Engineer: A phenylalanine on a helix marks the site on our target, a MoaB/Mog domain-containing protein from Eubacteriales. The binder is a nanobody, numbered sequentially rather than by an antibody scheme.

Target: MRAEIISVGTEILLGDIVNTNAQFLAKELAAIGIAVYNQTVVGDNEERMLKAFKNAFEKCDLIVTTEVRC

Starting binder: QVQLVESGGGLVQAGGSLRLSCAASGRTSGIYLIGWFRQAPGKEREFVAVVEVNTDRTDYAHSVKGRFTISRDNAKNTVYLQMNSLKPEDTAVYYCAVLQQVTPGIYLIYWGQGTQVTVSS

The predicted pose of the binder on its target:
Amino acid sequence: MRAEIISVGTEILLGDIVNTNAQFLAKELAAIGIAVYNQTVVGDNEERMLKAFKNAFEKCDLIVTTEVRC
Amino acid sequence: QVQLVESGGGLVQAGGSLRLSCAASGRTSGIYLIGWFRQAPGKEREFVAVVEVNTDRTDYAHSVKGRFTISRDNAKNTVYLQMNSLKPEDTAVYYCAVLQQVTPGIYLIYWGQGTQVTVSS
Repeated sequence: MRAEIISVGTEILLGDIVNTNAQFLAKELAAIGIAVYNQTVVGDNEERMLKAFKNAFEKCDLIVTTEVRC
Repeated sequence: QVQLVESGGGLVQAGGSLRLSCAASGRTSGIYLIGWFRQAPGKEREFVAVVEVNTDRTDYAHSVKGRFTISRDNAKNTVYLQMNSLKPEDTAVYYCAVLQQVTPGIYLIYWGQGTQVTVSS
């Protein structure tokens, strides 16, 4: 099973904060034996988010997304 | 969690039309995206169409643009895929899928069981 984590947030994209939700999800998925093949960070822009989801749907069996807010 | 049931598949001649339905039940709140995908035998699952719930913005795979239309009936918690000018290469199992928020900041994808569409030449 292949998974991708998609993190949504301008602050993560610019490196202003640590992406703790993605860290947590990656550790939890690994603990149950699910390989995380990709992580993607995308700004809080609906067009870019939709493109990221479309791309991940084509490549993975599982997509876990998170939104980070200050 | 949300439960999804596709219907409306069947056998149709090339050039014909079908309308697929995806009925949502269970927890239907927190749905951000609704999409249609398809998988032909021996091929990878491919994207067909998507709608964003809050804006009704849509997008389509190039191979179906101009022929397929995604739409919603919010009163019935149902999403449709209108498929026109069908071709034999459209033959596949069609799945609906949703992106649903399960807790603040976390979204999961839920899939239906699929409905078979067969286009004969």

Analyst: Every structure and binding effect here is computed, not measured. That phenylalanine is target F57, which meets the binder's F37 and I109. Binder L33 and L99 rest against target F53.

Engineer: Is the Y32F variant predicted to bind more strongly or more weakly than the start?

Analyst: Neither, about on par. This CDR1 position has no lasting contact with or without its hydroxyl, and the start remains the running best.

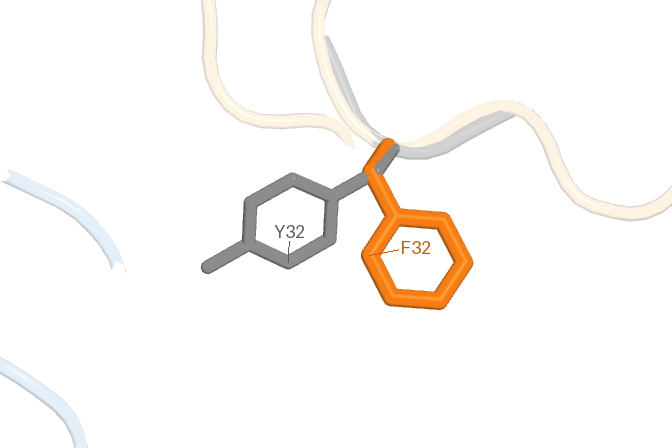
Y32F, with the old side chain gray and the new orange; target residues, blue in other close-ups, are too distant to appear. These views use one predicted model apiece and draw its polar contacts as dashes; only those that persist from model to model count as bonds in the text.

Engineer: Do E52F and L99P together hurt predicted binding?

Analyst: Yes, they hurt, and the variant has no reliable placement. E52 in CDR2 has no steady partner to lose, but L99 in CDR3 covers target F53. Proline may distort that loop, though either swap could be responsible.

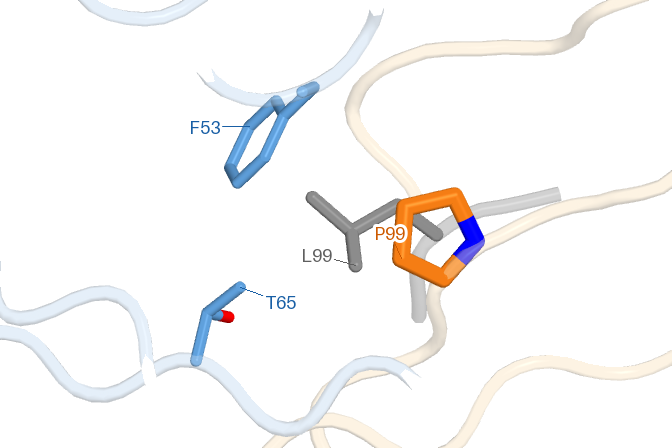
L99P overlaid on the earlier pose, with target F53 and T65.

Engineer: Is the V50L and R57N variant expected to bind worse?

Analyst: No, about equally. In CDR2, the longer L50 reaches target K54 and F57, and binder E52 also meets K54, while N57 gives up a faint touch on target E47. The added packing brings no clear benefit, so neither swap stays.

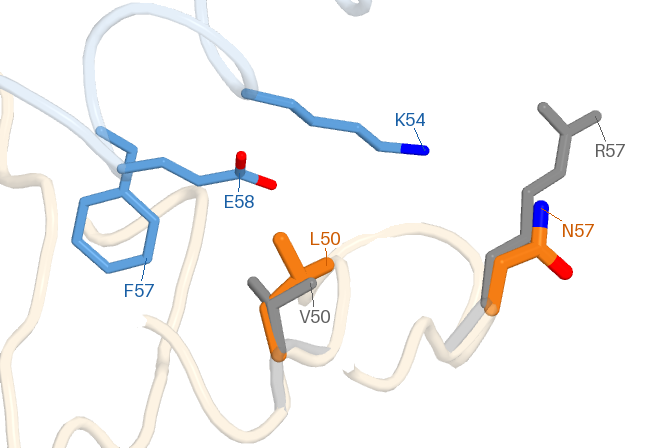
V50L and R57N, with target K54, F57 and E58.

Engineer: With L33K and L99I, is modelled binding stronger or weaker?

Analyst: Weaker, with no dependable pose. Both leucines, in CDR1 and CDR3, originally lie against target F53. A charged lysine probably suits that ring poorly, but isoleucine's different branching could also matter.

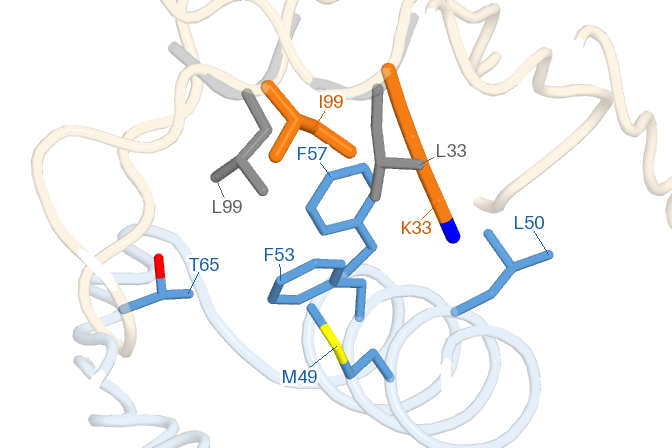
L33K and L99I on the earlier pose, with target L50, F53, F57 and T65.

Engineer: Are G105T and L108P predicted to hurt binding?

Analyst: Yes, they hurt, and the pose becomes uncertain. In the running best, G105 only grazes target T65 and L108 has no steady partner, so lost contacts explain little. Removing glycine and adding proline may restrict the shapes CDR3 can take.

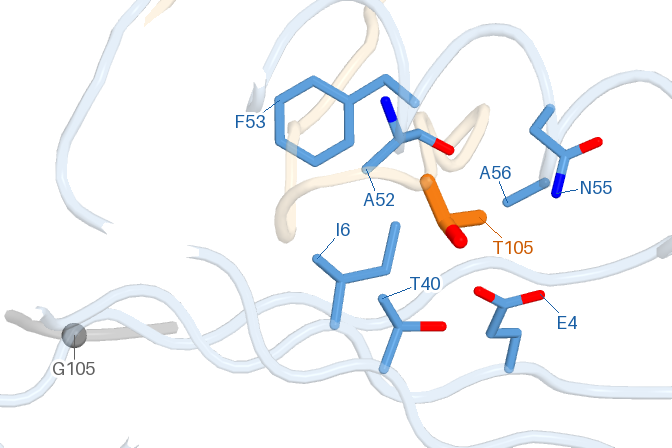
G105T on the earlier pose, with target residues including A52, F53 and A56.

Engineer: Is L33A alone expected to bind worse?

Analyst: Yes, worse, and it cannot be placed reliably. Alanine is still nonpolar but lacks leucine's reach toward target F53, which suggests that this CDR1 position needs some bulk.

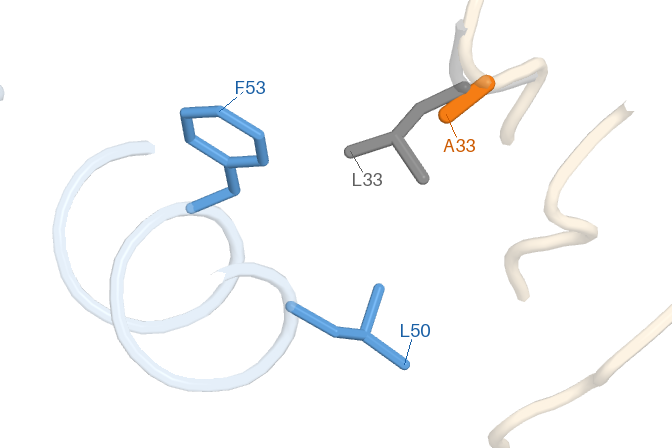
L33A on the earlier pose, with target L50 and F53.

Engineer: Is L108V a stronger or weaker binder in the predictions?

Analyst: Neither, about level with the running best. Valine meets L62 on a target strand, where leucine has no stable contact, but that brings no clear gain and the swap is dropped.

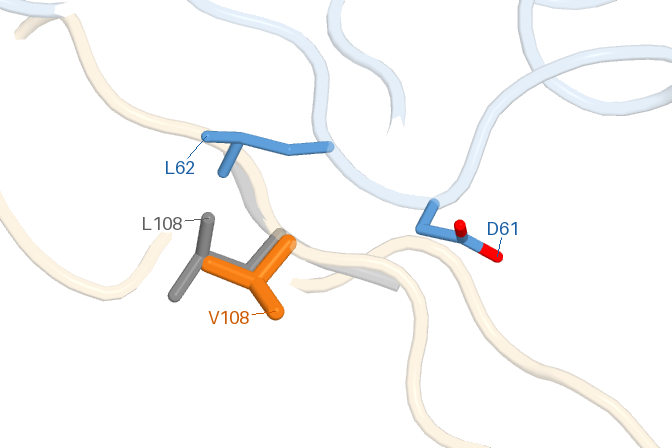
L108V, with target D61 and L62.

Engineer: Does T55K hurt computed binding?

Analyst: No, it is essentially unchanged. The CDR2 threonine has no regular partner, while lysine forms a salt bridge with target E46. Such pairs often barely repay the cost of shedding water, which may apply here. The start is still the running best.

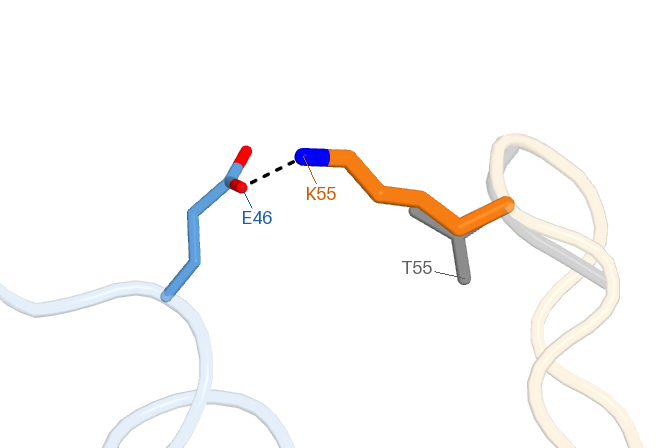
T55K, with target E46.

Engineer: Is the I109S variant predicted to bind worse?

Analyst: No, far better, and it becomes the running best. Isoleucine at this CDR3 position leans on target F57. Serine keeps that contact, adds packing with target I63, and hydrogen-bonds to the I63 backbone through both its own backbone and its hydroxyl. A small polar residue plausibly lets the loop draw alongside the strand.

The framework gains too: E44 forms a salt bridge with target K59, and R45 and F47 hydrogen-bond to target F57 and E58, respectively. Binder Y107 loses its packing against target T65.

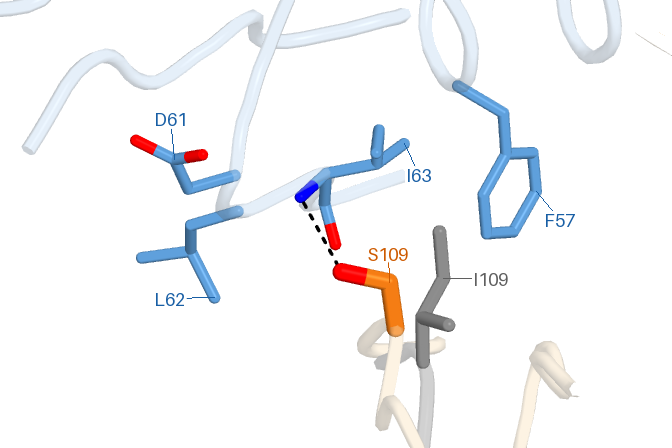
I109S, with target F57, D61, L62 and I63.

Engineer: With S109 carried forward, does T58I make predicted binding stronger or weaker?

Analyst: Neither, about the same. This CDR2 position makes no lasting contact in either form. Binder L99 picks up target I63, but the running best stands.

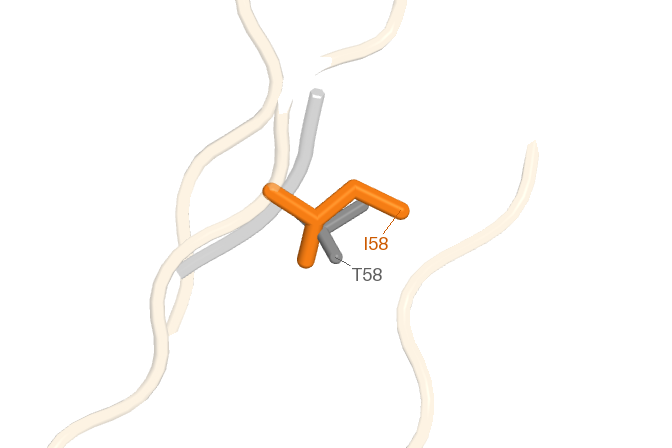
T58I, with no target residue near enough to show.

Engineer: Do L108V and S109V hurt modelled binding?

Analyst: Yes, badly. The pose shifts, and position 108 leaves target V64 to skim D61 and L62. V109 still meets target F57, but its backbone pairs with D61 instead of I63. Binder L33 and V50 find new helix contacts, while the salt bridge to target K59 disappears. Since L108V is neutral on the starting design, losing serine is the likelier cause.

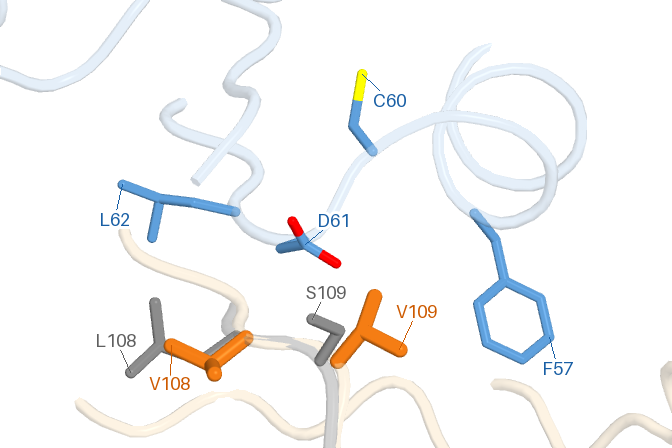
L108V and S109V, with target F57, C60, D61 and L62.

Engineer: Is the L108I and S109F variant expected to bind worse?

Analyst: Yes, far worse, with no trustworthy pose. The original pair sits against target V64 and I63. Phenylalanine removes the hydroxyl that bonds to that strand and may crowd it, though this variant alone cannot separate the swaps.

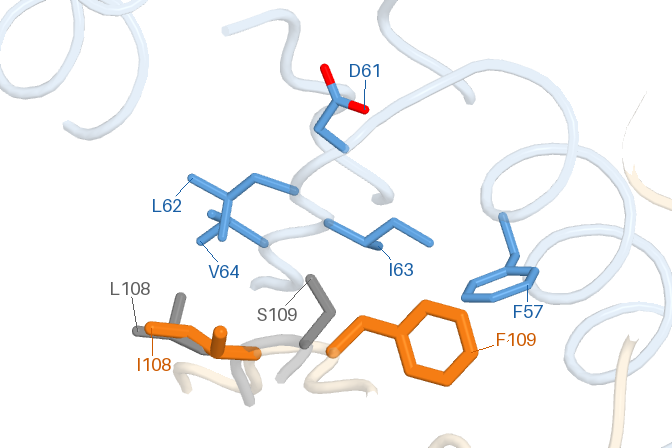
L108I and S109F, with target F57, I63 and V64.

Engineer: Is L108I by itself predicted to be stronger or weaker?

Analyst: Neither, about on par, so L108 stays. Isoleucine rests on target V64 just as leucine does. That points to S109F as the source of the previous variant's loss.

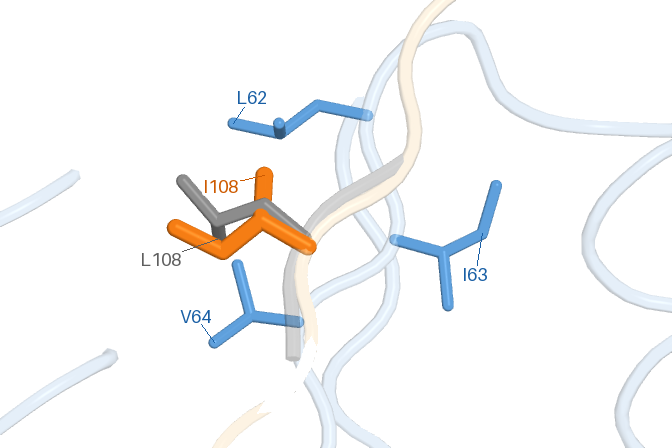
L108I, with target L62, I63 and V64.

Engineer: Do Y32V and S109W hurt binding in the predictions?

Analyst: Yes, severely, and no clear pose emerges. In the running best, Y32 now touches target F53, so shrinking it may cost something. Tryptophan also replaces the serine bonded to target I63, fitting the pattern that larger residues at 109 fare poorly.

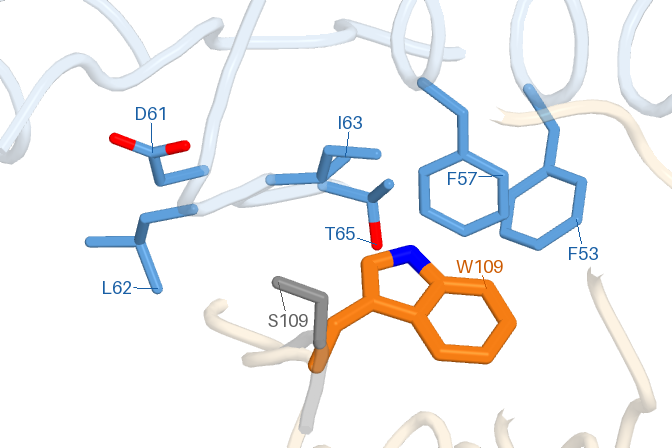
S109W, with target F53, F57 and I63 among its neighbours.

Engineer: Is the L99T and G105D variant expected to bind worse?

Analyst: No, about equally, and neither swap is kept. L99 contacts target F53, F57 and T65, whereas threonine only brushes the rings, and binder Y107 loses its hydrogen bond to T65. D105 preserves glycine's backbone pairing with target E67. Leucine at 99 therefore seems dispensable in this setting.

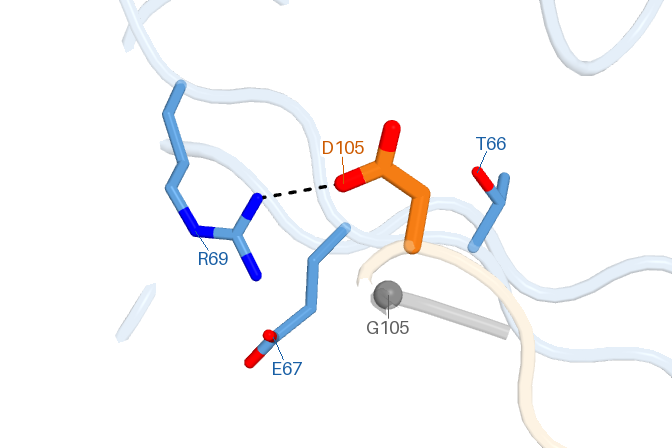
G105D, with target T66, E67 and R69.

Engineer: With E52L and L99E, is computed binding stronger or weaker?

Analyst: Stronger, and this becomes the running best. E52 has no steady contact, while leucine settles against target E46 and L50, perhaps also easing repulsion near that acidic residue. E99 keeps contact with target F53 and F57, presumably through its nonpolar stem, and hydrogen-bonds to T65.

Binder R57 takes over from L33 against target L50, G105 gains a hydrogen bond to target T66, and Y107 trades its bond to target T65 for packing. Neither swap can take the credit alone.

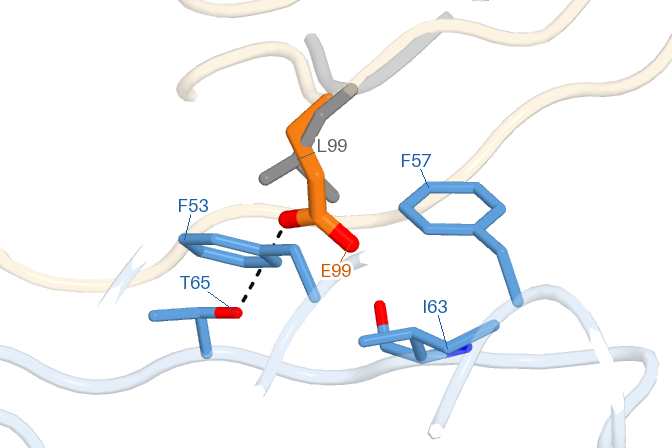
L99E, with target F53, F57, I63 and T65.

Engineer: Do L52F and E99R hurt predicted binding?

Analyst: Yes, greatly, leaving no reliable pose. Arginine is longer than glutamate and opposite in charge, so it may not fit between target F53, F57 and T65. Phenylalanine may be too bulky for leucine's place by target E46 and L50. Both variants carrying F52 lose, but both also change 99, so the cause stays open.

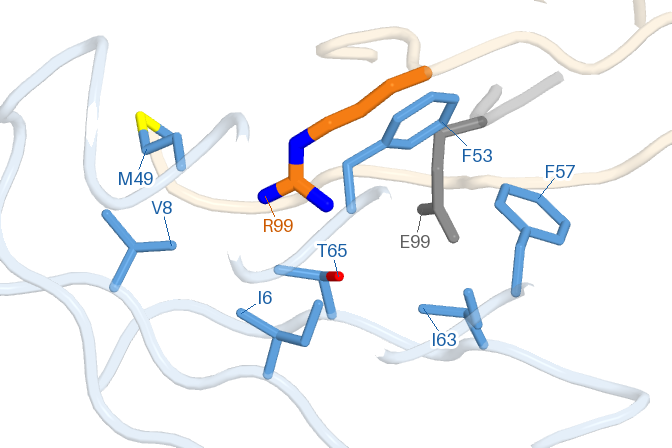
E99R, with target residues including F53, F57, I63 and T65.

Engineer: Is the Y32L and V53P variant expected to bind worse?

Analyst: No, better, and both swaps are kept. Y32 has no stable contact in the design it is compared with, whereas leucine reaches target F53. Binder S109 also gains a hydrogen bond to the backbone of target D61. Binder position 53 has no steady partner before or after. Proline might stiffen CDR2, but the swaps' contributions cannot be separated.

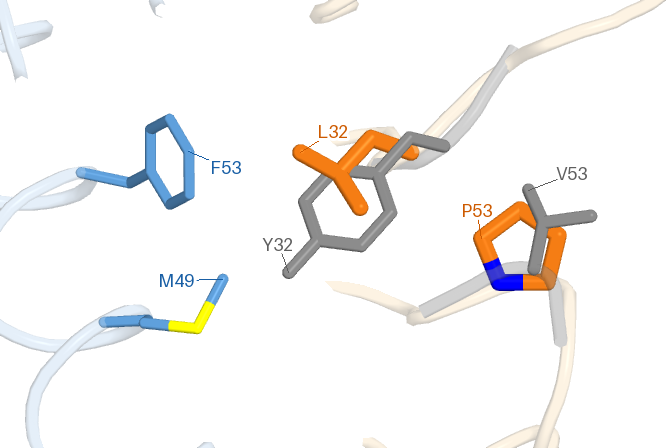
Y32L and V53P, with target M49 and F53.

Engineer: Which design comes out best overall?

Analyst: That one, which carries Y32L, E52L, V53P, L99E and I109S. It is predicted to bind far better than the start, with a confidently modelled interface.

Final binder: QVQLVESGGGLVQAGGSLRLSCAASGRTSGILLIGWFRQAPGKEREFVAVVLPNTDRTDYAHSVKGRFTISRDNAKNTVYLQMNSLKPEDTAVYYCAVEQQVTPGIYLSYWGQGTQVTVSS

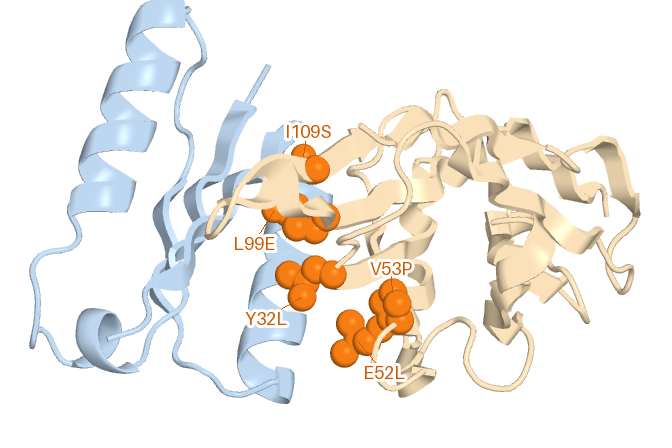
The final complex, with the target pale blue, the binder pale orange and the changed side chains as orange spheres.

Engineer: What does this target want from a binder?

Analyst: The predictions favor covering the helix's aromatic rings while pairing CDR3 with the neighbouring strand. The clearest preference is for a small, hydrogen-bonding serine at binder 109, beside target F57 and I63. The backbones of binder Y107 and G105 extend that pairing to target T65 and E67, and either leucine or isoleucine at 108 suits target V64.

On the helix, they favor leucines at binder 32 and 33 against target F53, with framework F37 and W111 against F57. Leucine at 52 does well together with glutamate at 99, which combines packing with a hydrogen bond to target T65. Around this core, binder E44, R45, R57 and D59 form salt bridges with target K59, D61, E46 and K54, respectively.

The predictions disfavor branched or aromatic residues at 109 and alanine at 33. Lysine at 33, phenylalanine at 52, arginine at 99 and proline at 99 or 108 are also suspect, although each appears only alongside another swap. An extra contact at the edge, whether a salt bridge or a little more packing, need not improve predicted binding.